Student: The target is a DNA-binding protein from Bacillaceae.

Target sequence: MKEFVYIKPELKRKFIRECVLTSPEAIELLEISRPRLSKMIKDGKIEPAKKSDAISLFLKDDVLLKKEELIKLRKQFRPWETSKGEENDR

Starting minibinder sequence: ETIMAKANRALRMQIELVAAGEASARAVRDLRALFDEILRDVRASGRPPTPDQQHAIDITRGFVAELERDLQ

Predicted complex (target, then binder):
Amino acid sequence: MKEFVYIKPELKRKFIRECVLTSPEAIELLEISRPRLSKMIKDGKIEPAKKSDAISLFLKDDVLLKKEELIKLRKQFRPWETSKGEENDR
Amino acid sequence: ETIMAKANRALRMQIELVAAGEASARAVRDLRALFDEILRDVRASGRPPTPDQQHAIDITRGFVAELERDLQ
């Protein structure tokens, strides 16, 4: 029996493509600023799947769940903002 | 630990293996054990997995199976 296996490049690419976001991708999806993402990580509101000083990687599903949570919080605490994008000028 | 927390932990284990480019036989067994726990918990809940749970299950199933095949 082998002691270890290499991860084939195609398996790595598939996993990364399907499941992983970079910080810029997470920022875009969450529609927040980079400083706000950094604060959320520091406060434990979202946990990167892997982090270094220069980059954080996120699971796509974690970011999508956070996005839903942020939308709900806006409705709960700032309901006037959730209707703002579709309100007419009246 | 919830089903979604276990599922996320399984995906995080996979990220670390991908970043390293290799997996020890121990790491593959640990990932398999966690995956089996997730399936057991889903069955015990009496409900179908949520879309997010199913996504993590599908990814982990293929990932661990491929590594197990390559360990032989």

Tutor: All structures and binding outcomes here are computational predictions, and none has been measured.

Student: What does I59L+L71W+Q72Y do to the starting binder?

Tutor: Predicted affinity decreases, so the start remains our reference. There, binder Ile59 rests against target Phe15, Glu18 and Cys19, binder Leu71 against target Lys2, Phe4 and Val5, and binder Gln72 grazes that lysine. The variant cannot be placed reliably, and no single mutation can be blamed.

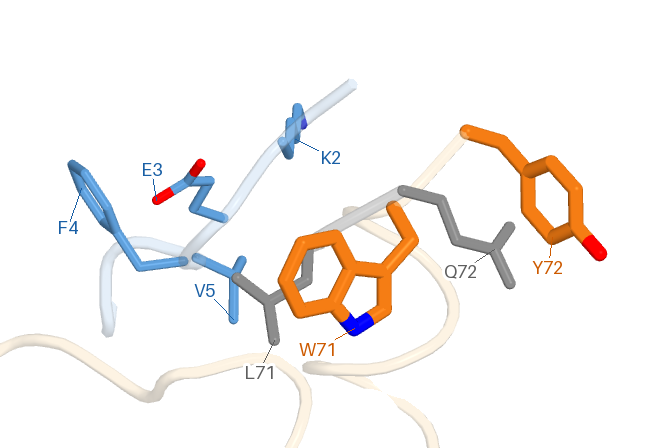
L71W and Q72Y near target Lys2, Phe4 and Val5, with old side chains gray, new ones orange and target residues blue. Here and below, any dashes link polar atoms that lie close in one sampled model; only those that persist from model to model count as bonds in the text.

Student: What about E22R?

Tutor: It ranks about the same, and the reference stays. Either side chain lies against target Tyr6, which suggests that charge matters little there.

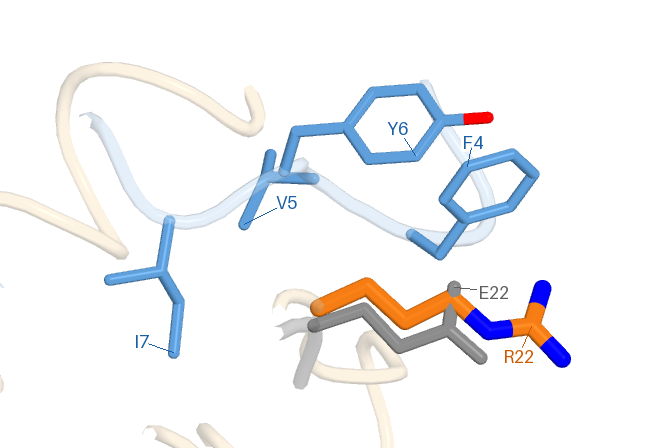
E22R beside target Phe4 and Tyr6.

Student: And L17V+E22M+L67S?

Tutor: The modelled interaction gets weaker. In the reference, binder Leu17 skims target Ile7, binder Glu22 meets target Tyr6, and binder Leu67 covers target Val5, Ile7 and Leu11. Without a dependable model of the variant complex, the cause stays open.

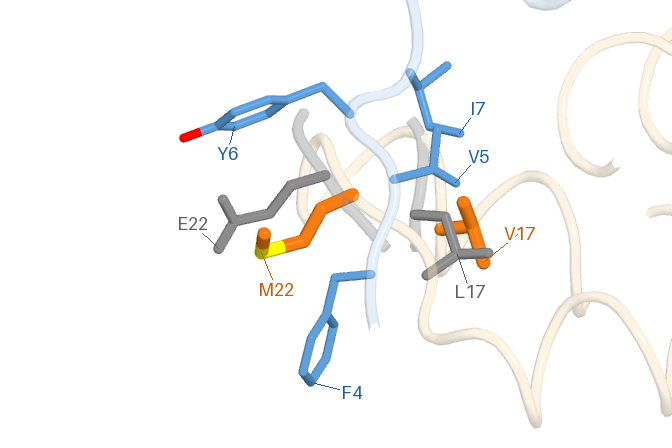
E22M and L17V near target Tyr6 and Ile7.

Student: How does I15F fare?

Tutor: Predicted affinity increases, making this the reference. In the binder's first helix, Ile15 touches target Phe15 and Leu59. Phenylalanine keeps those partners and also reaches target Val20 and Ala49, plausibly filling this hydrophobic patch better.

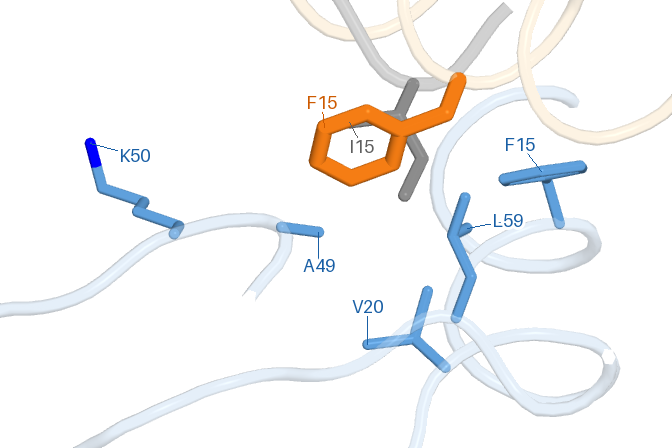
I15F among target Phe15, Val20, Ala49 and Leu59.

Student: What happens with S24M on top of that?

Tutor: It ranks far lower and is dropped. Ser24, on the binder's short strand, only brushes target Glu3 and Phe4. Methionine may be too bulky where the two backbones pair, but there is no trustworthy placement to confirm this.

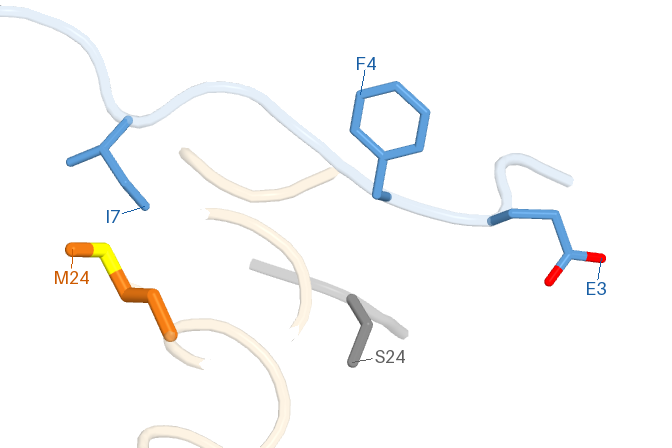
S24M laid onto the earlier design's pose, near target Glu3 and Phe4.

Student: And F15L?

Tutor: Predicted affinity is essentially unchanged, so binder Phe15 stays. Leucine holds on to target Phe15 and Ala49 while losing Val20 and Leu59. An aromatic ring thus seems unnecessary, and the contacts alone do not explain why isoleucine does less well.

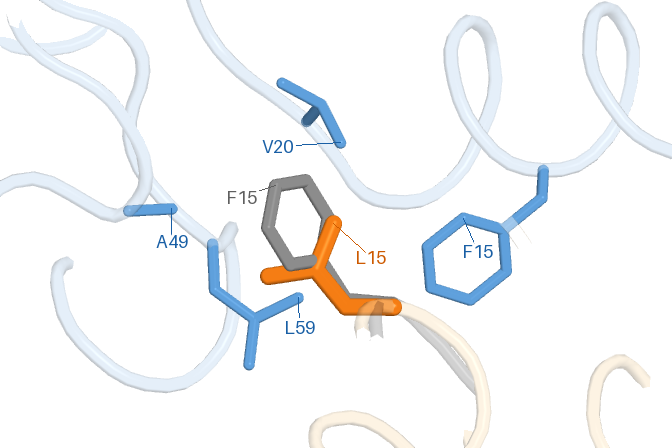
F15L among target Phe15, Val20, Ala49 and Leu59.

Student: What comes of L11S+L67S+L71F?

Tutor: The modelled interaction gets stronger, and all three mutations enter the reference. Binder Ser11 touches target Asp61 as leucine does, but adds a hydrogen bond. Binder Ser67 largely gives up leucine's packing with target Val5 and Leu11. Binder Phe71 adds target Glu3 to its neighbours but loses a backbone hydrogen bond to target Lys2. Elsewhere, binder His55 gains a hydrogen bond to target Glu18. This trial alone cannot divide the credit.

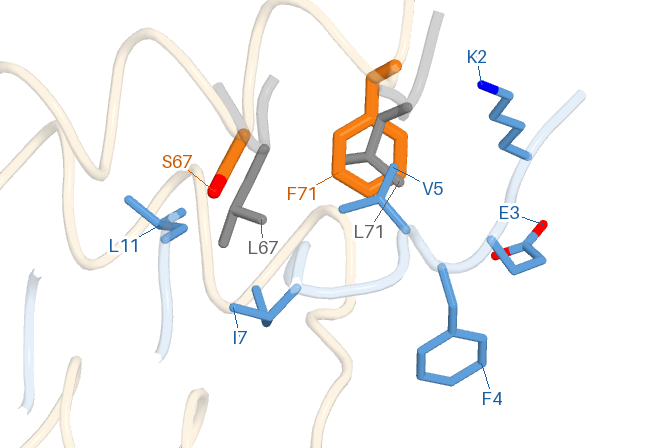
L71F and L67S near target Lys2, Phe4, Val5 and Leu11.

Student: How about N8E+R12P+E22R?

Tutor: Predicted affinity decreases sharply, with no reliable bound arrangement. In the reference, target Asp62 takes a hydrogen bond from binder Asn8 and a salt bridge from binder Arg12, while binder Glu22 lies on target Phe4 and Tyr6. The new glutamate could repel the aspartate, and proline could distort the helix, but these effects are not separated.

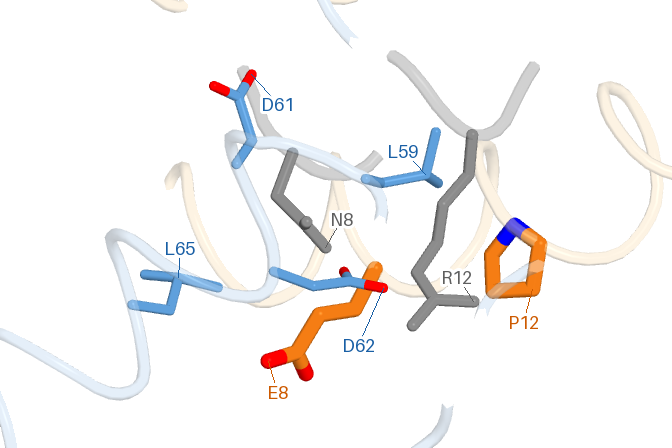
N8E and R12P laid onto the earlier design's pose, near target Asp61 and Asp62.

Student: What does H55D do?

Tutor: The design ranks far lower. His55, in the binder's third helix, packs against and hydrogen-bonds to target Glu18. Aspartate would probably repel that glutamate, though the variant's position is too uncertain to tell.

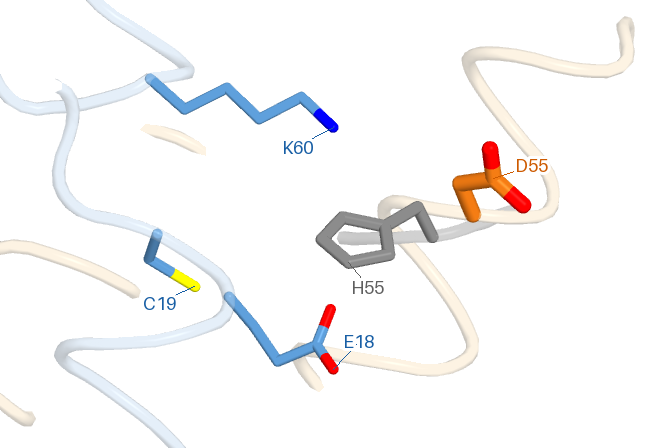
H55D laid onto the earlier design's pose, near target Glu18, Cys19 and Lys60.

Student: And going back with F71L?

Tutor: Predicted affinity increases, so Leu71 returns to the reference. It gives up target Glu3, keeps Lys2, Phe4 and Val5, and recovers the backbone hydrogen bond with Lys2. The smaller side chain may let the backbones settle together, suggesting that the earlier triple gained despite L71F.

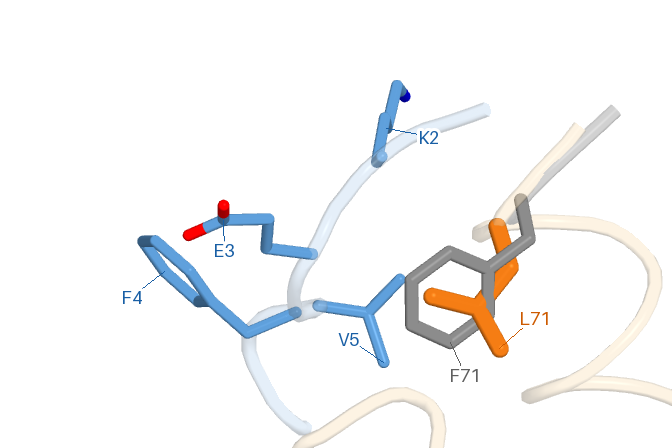
F71L beside target Lys2, Glu3, Phe4 and Val5.

Student: What about going back with S11L?

Tutor: The modelled interaction gets much weaker, so binder Ser11 stays. Leucine still touches target Asp61 but cannot hydrogen-bond to it through its side chain. That bond appears valuable in this setting.

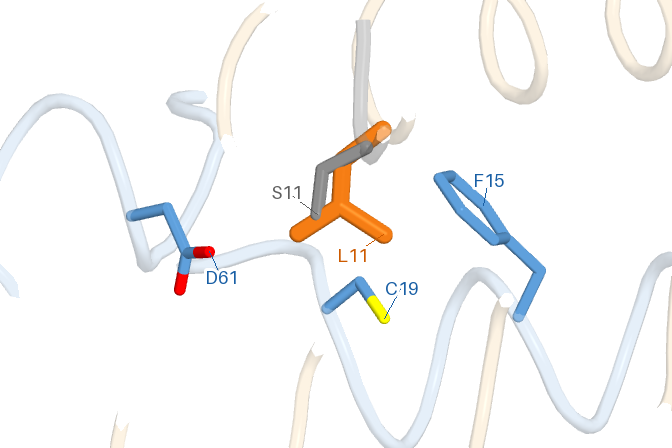
S11L near target Phe15, Cys19 and Asp61.

Student: How does M4Q+S11L+D52I compare?

Tutor: It ranks higher and becomes the reference. Binder Leu11 again lacks serine's hydrogen bond. Binder Met4 touches target Asp61, Leu64 and Leu65, whereas glutamine retains only Leu65. Binder Asp52 touches just target Leu64, whereas isoleucine also reaches Asp61 and Leu65.

Since S11L alone is harmful, the other two mutations together evidently more than compensate. Replacing a negative charge with a hydrophobic group beside an aspartate and leucines is a plausible reason, but D52I is not isolated from M4Q.

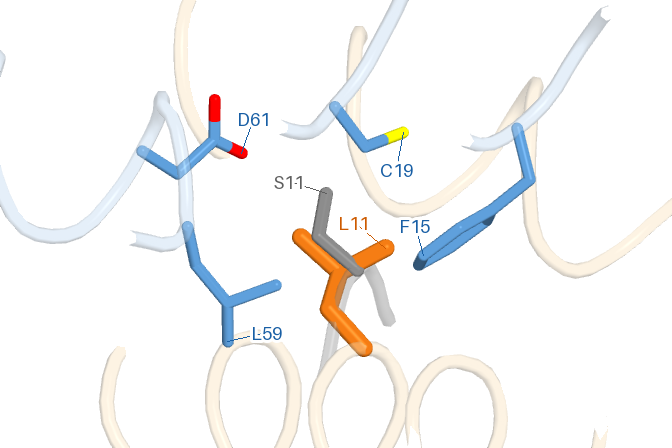
S11L near target Phe15, Cys19, Leu59 and Asp61.

Student: What is the effect of A56R?

Tutor: Predicted affinity decreases greatly. Binder Ala56 hardly reaches target Asp61, and arginine forms a salt bridge with it. However, binder Ile52 loses its contacts with target Asp61, Leu64 and Leu65. The new charge pair may come at the cost of more useful packing.

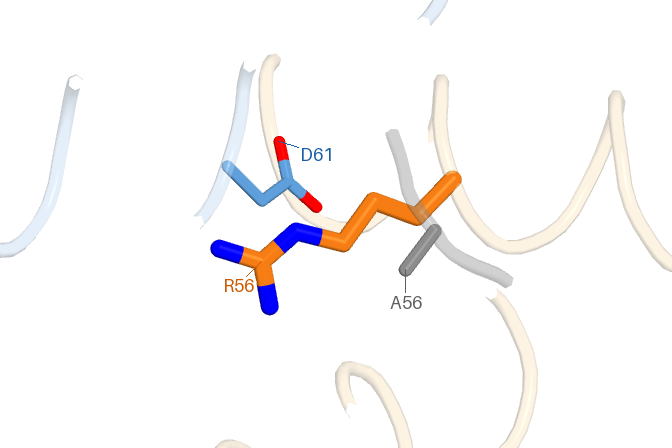
A56R beside target Asp61.

Student: And I59F?

Tutor: The modelled interaction holds about level, and binder Ile59 stays. Phenylalanine keeps target Phe15, Glu18 and Cys19 and extends to Lys14. There seems to be room for a ring, but little reward.

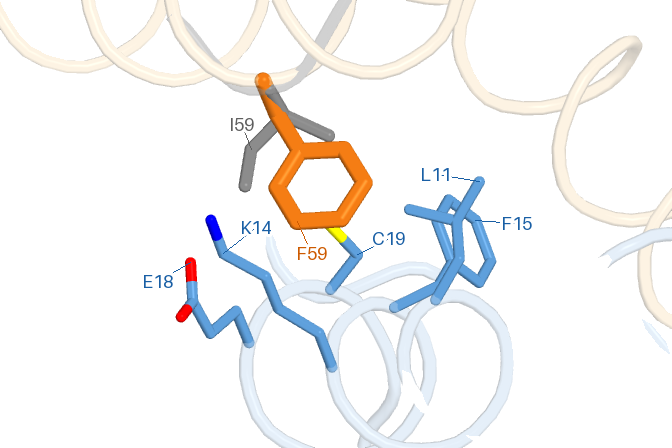
I59F among target Lys14, Phe15, Glu18 and Cys19.

Student: Where does Q4L+N8K+F63V rank?

Tutor: Far lower. Contact with target Leu65 fades at binder position 4 and grows at position 8. Binder Phe63 sits against target Ile7 and Leu11, whereas valine merely grazes target Leu11 and Phe15. Binder Arg12 also loses its links to target Glu47, Leu59 and Asp62. Reduced hydrophobic cover and the lost arginine contacts could both contribute.

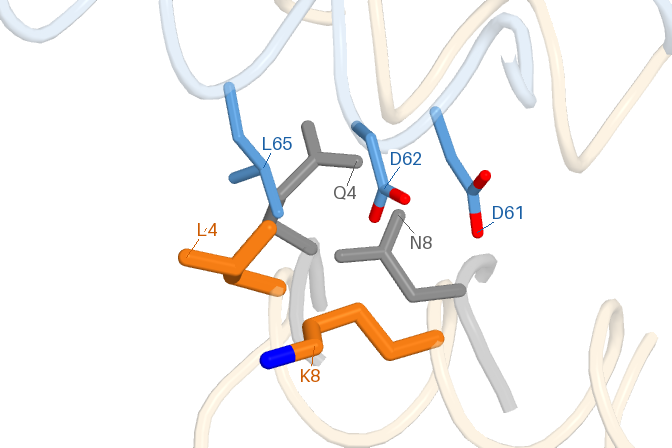
N8K and Q4L near target Asp61, Asp62 and Leu65.

Student: What happens with L11Y+E22M+A23Y?

Tutor: The modelled interaction gets far weaker. Each new side chain adds contacts: binder Tyr11 with target Cys19 and Leu59, binder Met22 with target Phe4, and binder Tyr23 with target Val5 and Ile7. Yet binder Phe15 loses target Val20 and Lys50, and binder Arg12 loses its hydrogen bond to the backbone of target Glu47. The added bulk perhaps unseats the first helix.

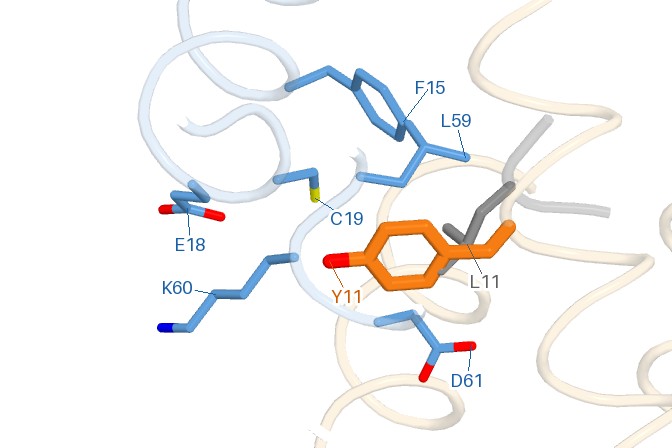
L11Y near target Cys19, Leu59 and Asp61.

Student: And F15L+E22R+I59F?

Tutor: Predicted affinity decreases, although each mutation is roughly neutral in its own trial. Binder Arg22 adds target Phe4 and binder Phe59 adds target Lys14, but binder Leu15 misses target Val20 and Lys50, and binder Arg12 loses its bond to target Glu47. Small costs may accumulate, or the earlier tolerance may depend on the surrounding sequence.

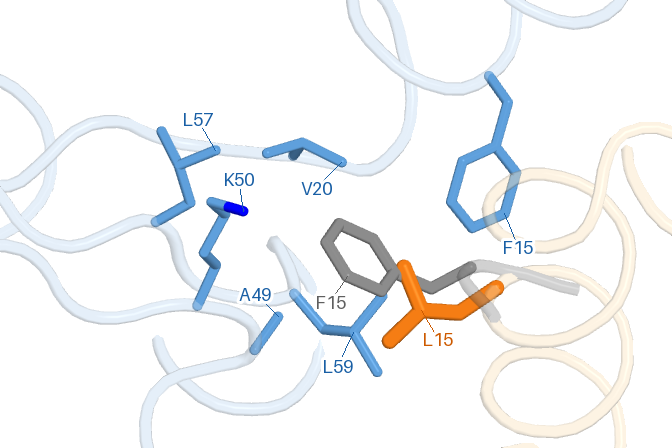
F15L among target Phe15, Val20, Ala49, Lys50 and Leu59.

Student: How does E22W+A56K+L71E do?

Tutor: It ranks much lower. Binder Trp22 touches target Val5 as well as Tyr6, and binder Lys56 turns a faint contact with target Asp61 into a salt bridge. Binder Glu71 pairs with target Lys8, abandoning leucine's backbone bond and its packing around target Lys2, Phe4 and Val5. The new salt bridges apparently fail to offset the losses, though no mutation can be singled out.

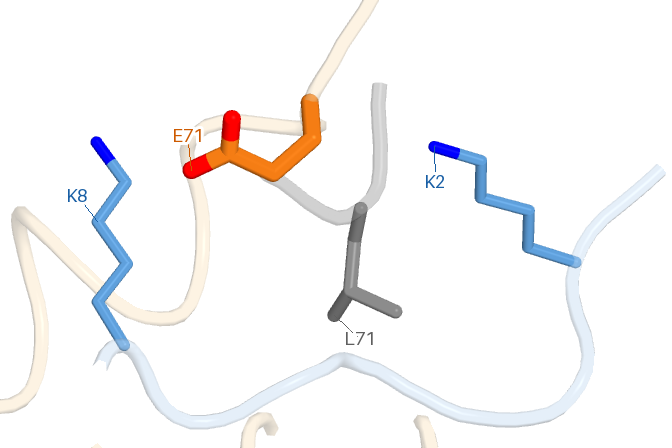
L71E near target Lys2 and Lys8, with the old binder laid onto the new pose.

Student: What about L11R?

Tutor: Predicted affinity decreases steeply, and the reference stands. Arginine adds a salt bridge to leucine's contact with target Asp61 and reaches target Cys19. As in the tyrosine variant, binder Phe15 loses target Val20 and Lys50, and binder Arg12 loses its bond to target Glu47. A large side chain here seems to disturb its neighbours.

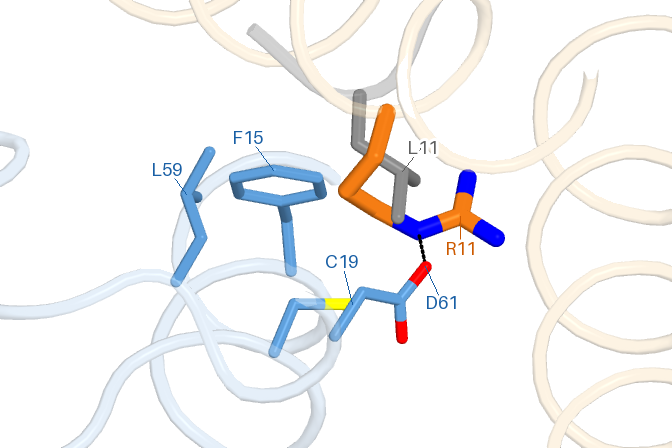
L11R near target Cys19, Leu59 and Asp61.

Student: Which design is best overall?

Tutor: The one from the M4Q+S11L+D52I trial. It differs from the start by M4Q+I15F+D52I+L67S, ranks far higher, and has a confidently predicted interface.

Its sequence: ETIQAKANRALRMQFELVAAGEASARAVRDLRALFDEILRDVRASGRPPTPIQQHAIDITRGFVAESERDLQ

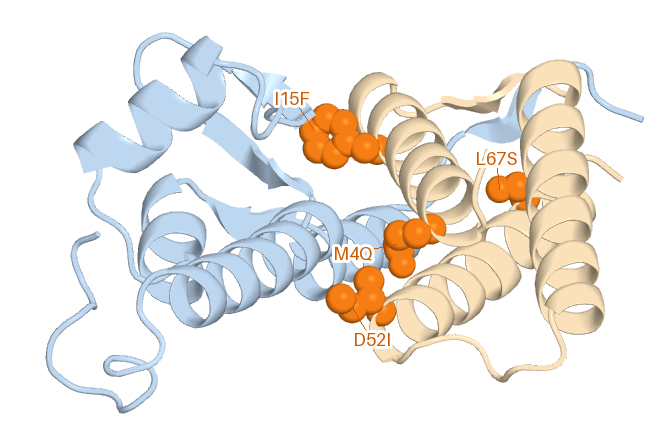
The whole final complex, with the target pale blue, the binder pale orange and side chains that differ from the start as orange spheres.

Student: What does this target want from a binder?

Tutor: The predictions favor hydrophobic packing around paired backbones. Binder Gly21, Ala23 and Ala25 make backbone hydrogen bonds with target Ile7, Val5 and Glu3. Binder position 15 does best with phenylalanine or leucine against the patch around target Phe15 and Ala49, and position 71 with leucine against target Lys2, Phe4 and Val5. Binder Ile59, which can also be phenylalanine, and Phe63 extend the hydrophobic face. Binder Ile52 appears to suit target Leu64 and Leu65, though its evidence comes from a combined trial.

Facing the target's acidic Glu18, Asp61 and Asp62, the favored designs keep binder His55 and Arg12. Binder position 11 prefers serine to leucine in the direct comparison, although leucine is accommodated alongside Gln4 and Ile52.

The predictions argue against methionine at binder position 24, aspartate at 55, and arginine at 11 or 56. In those arginine trials, a new salt bridge accompanies lost packing nearby, so judge each added contact by what happens to the rest of the interface.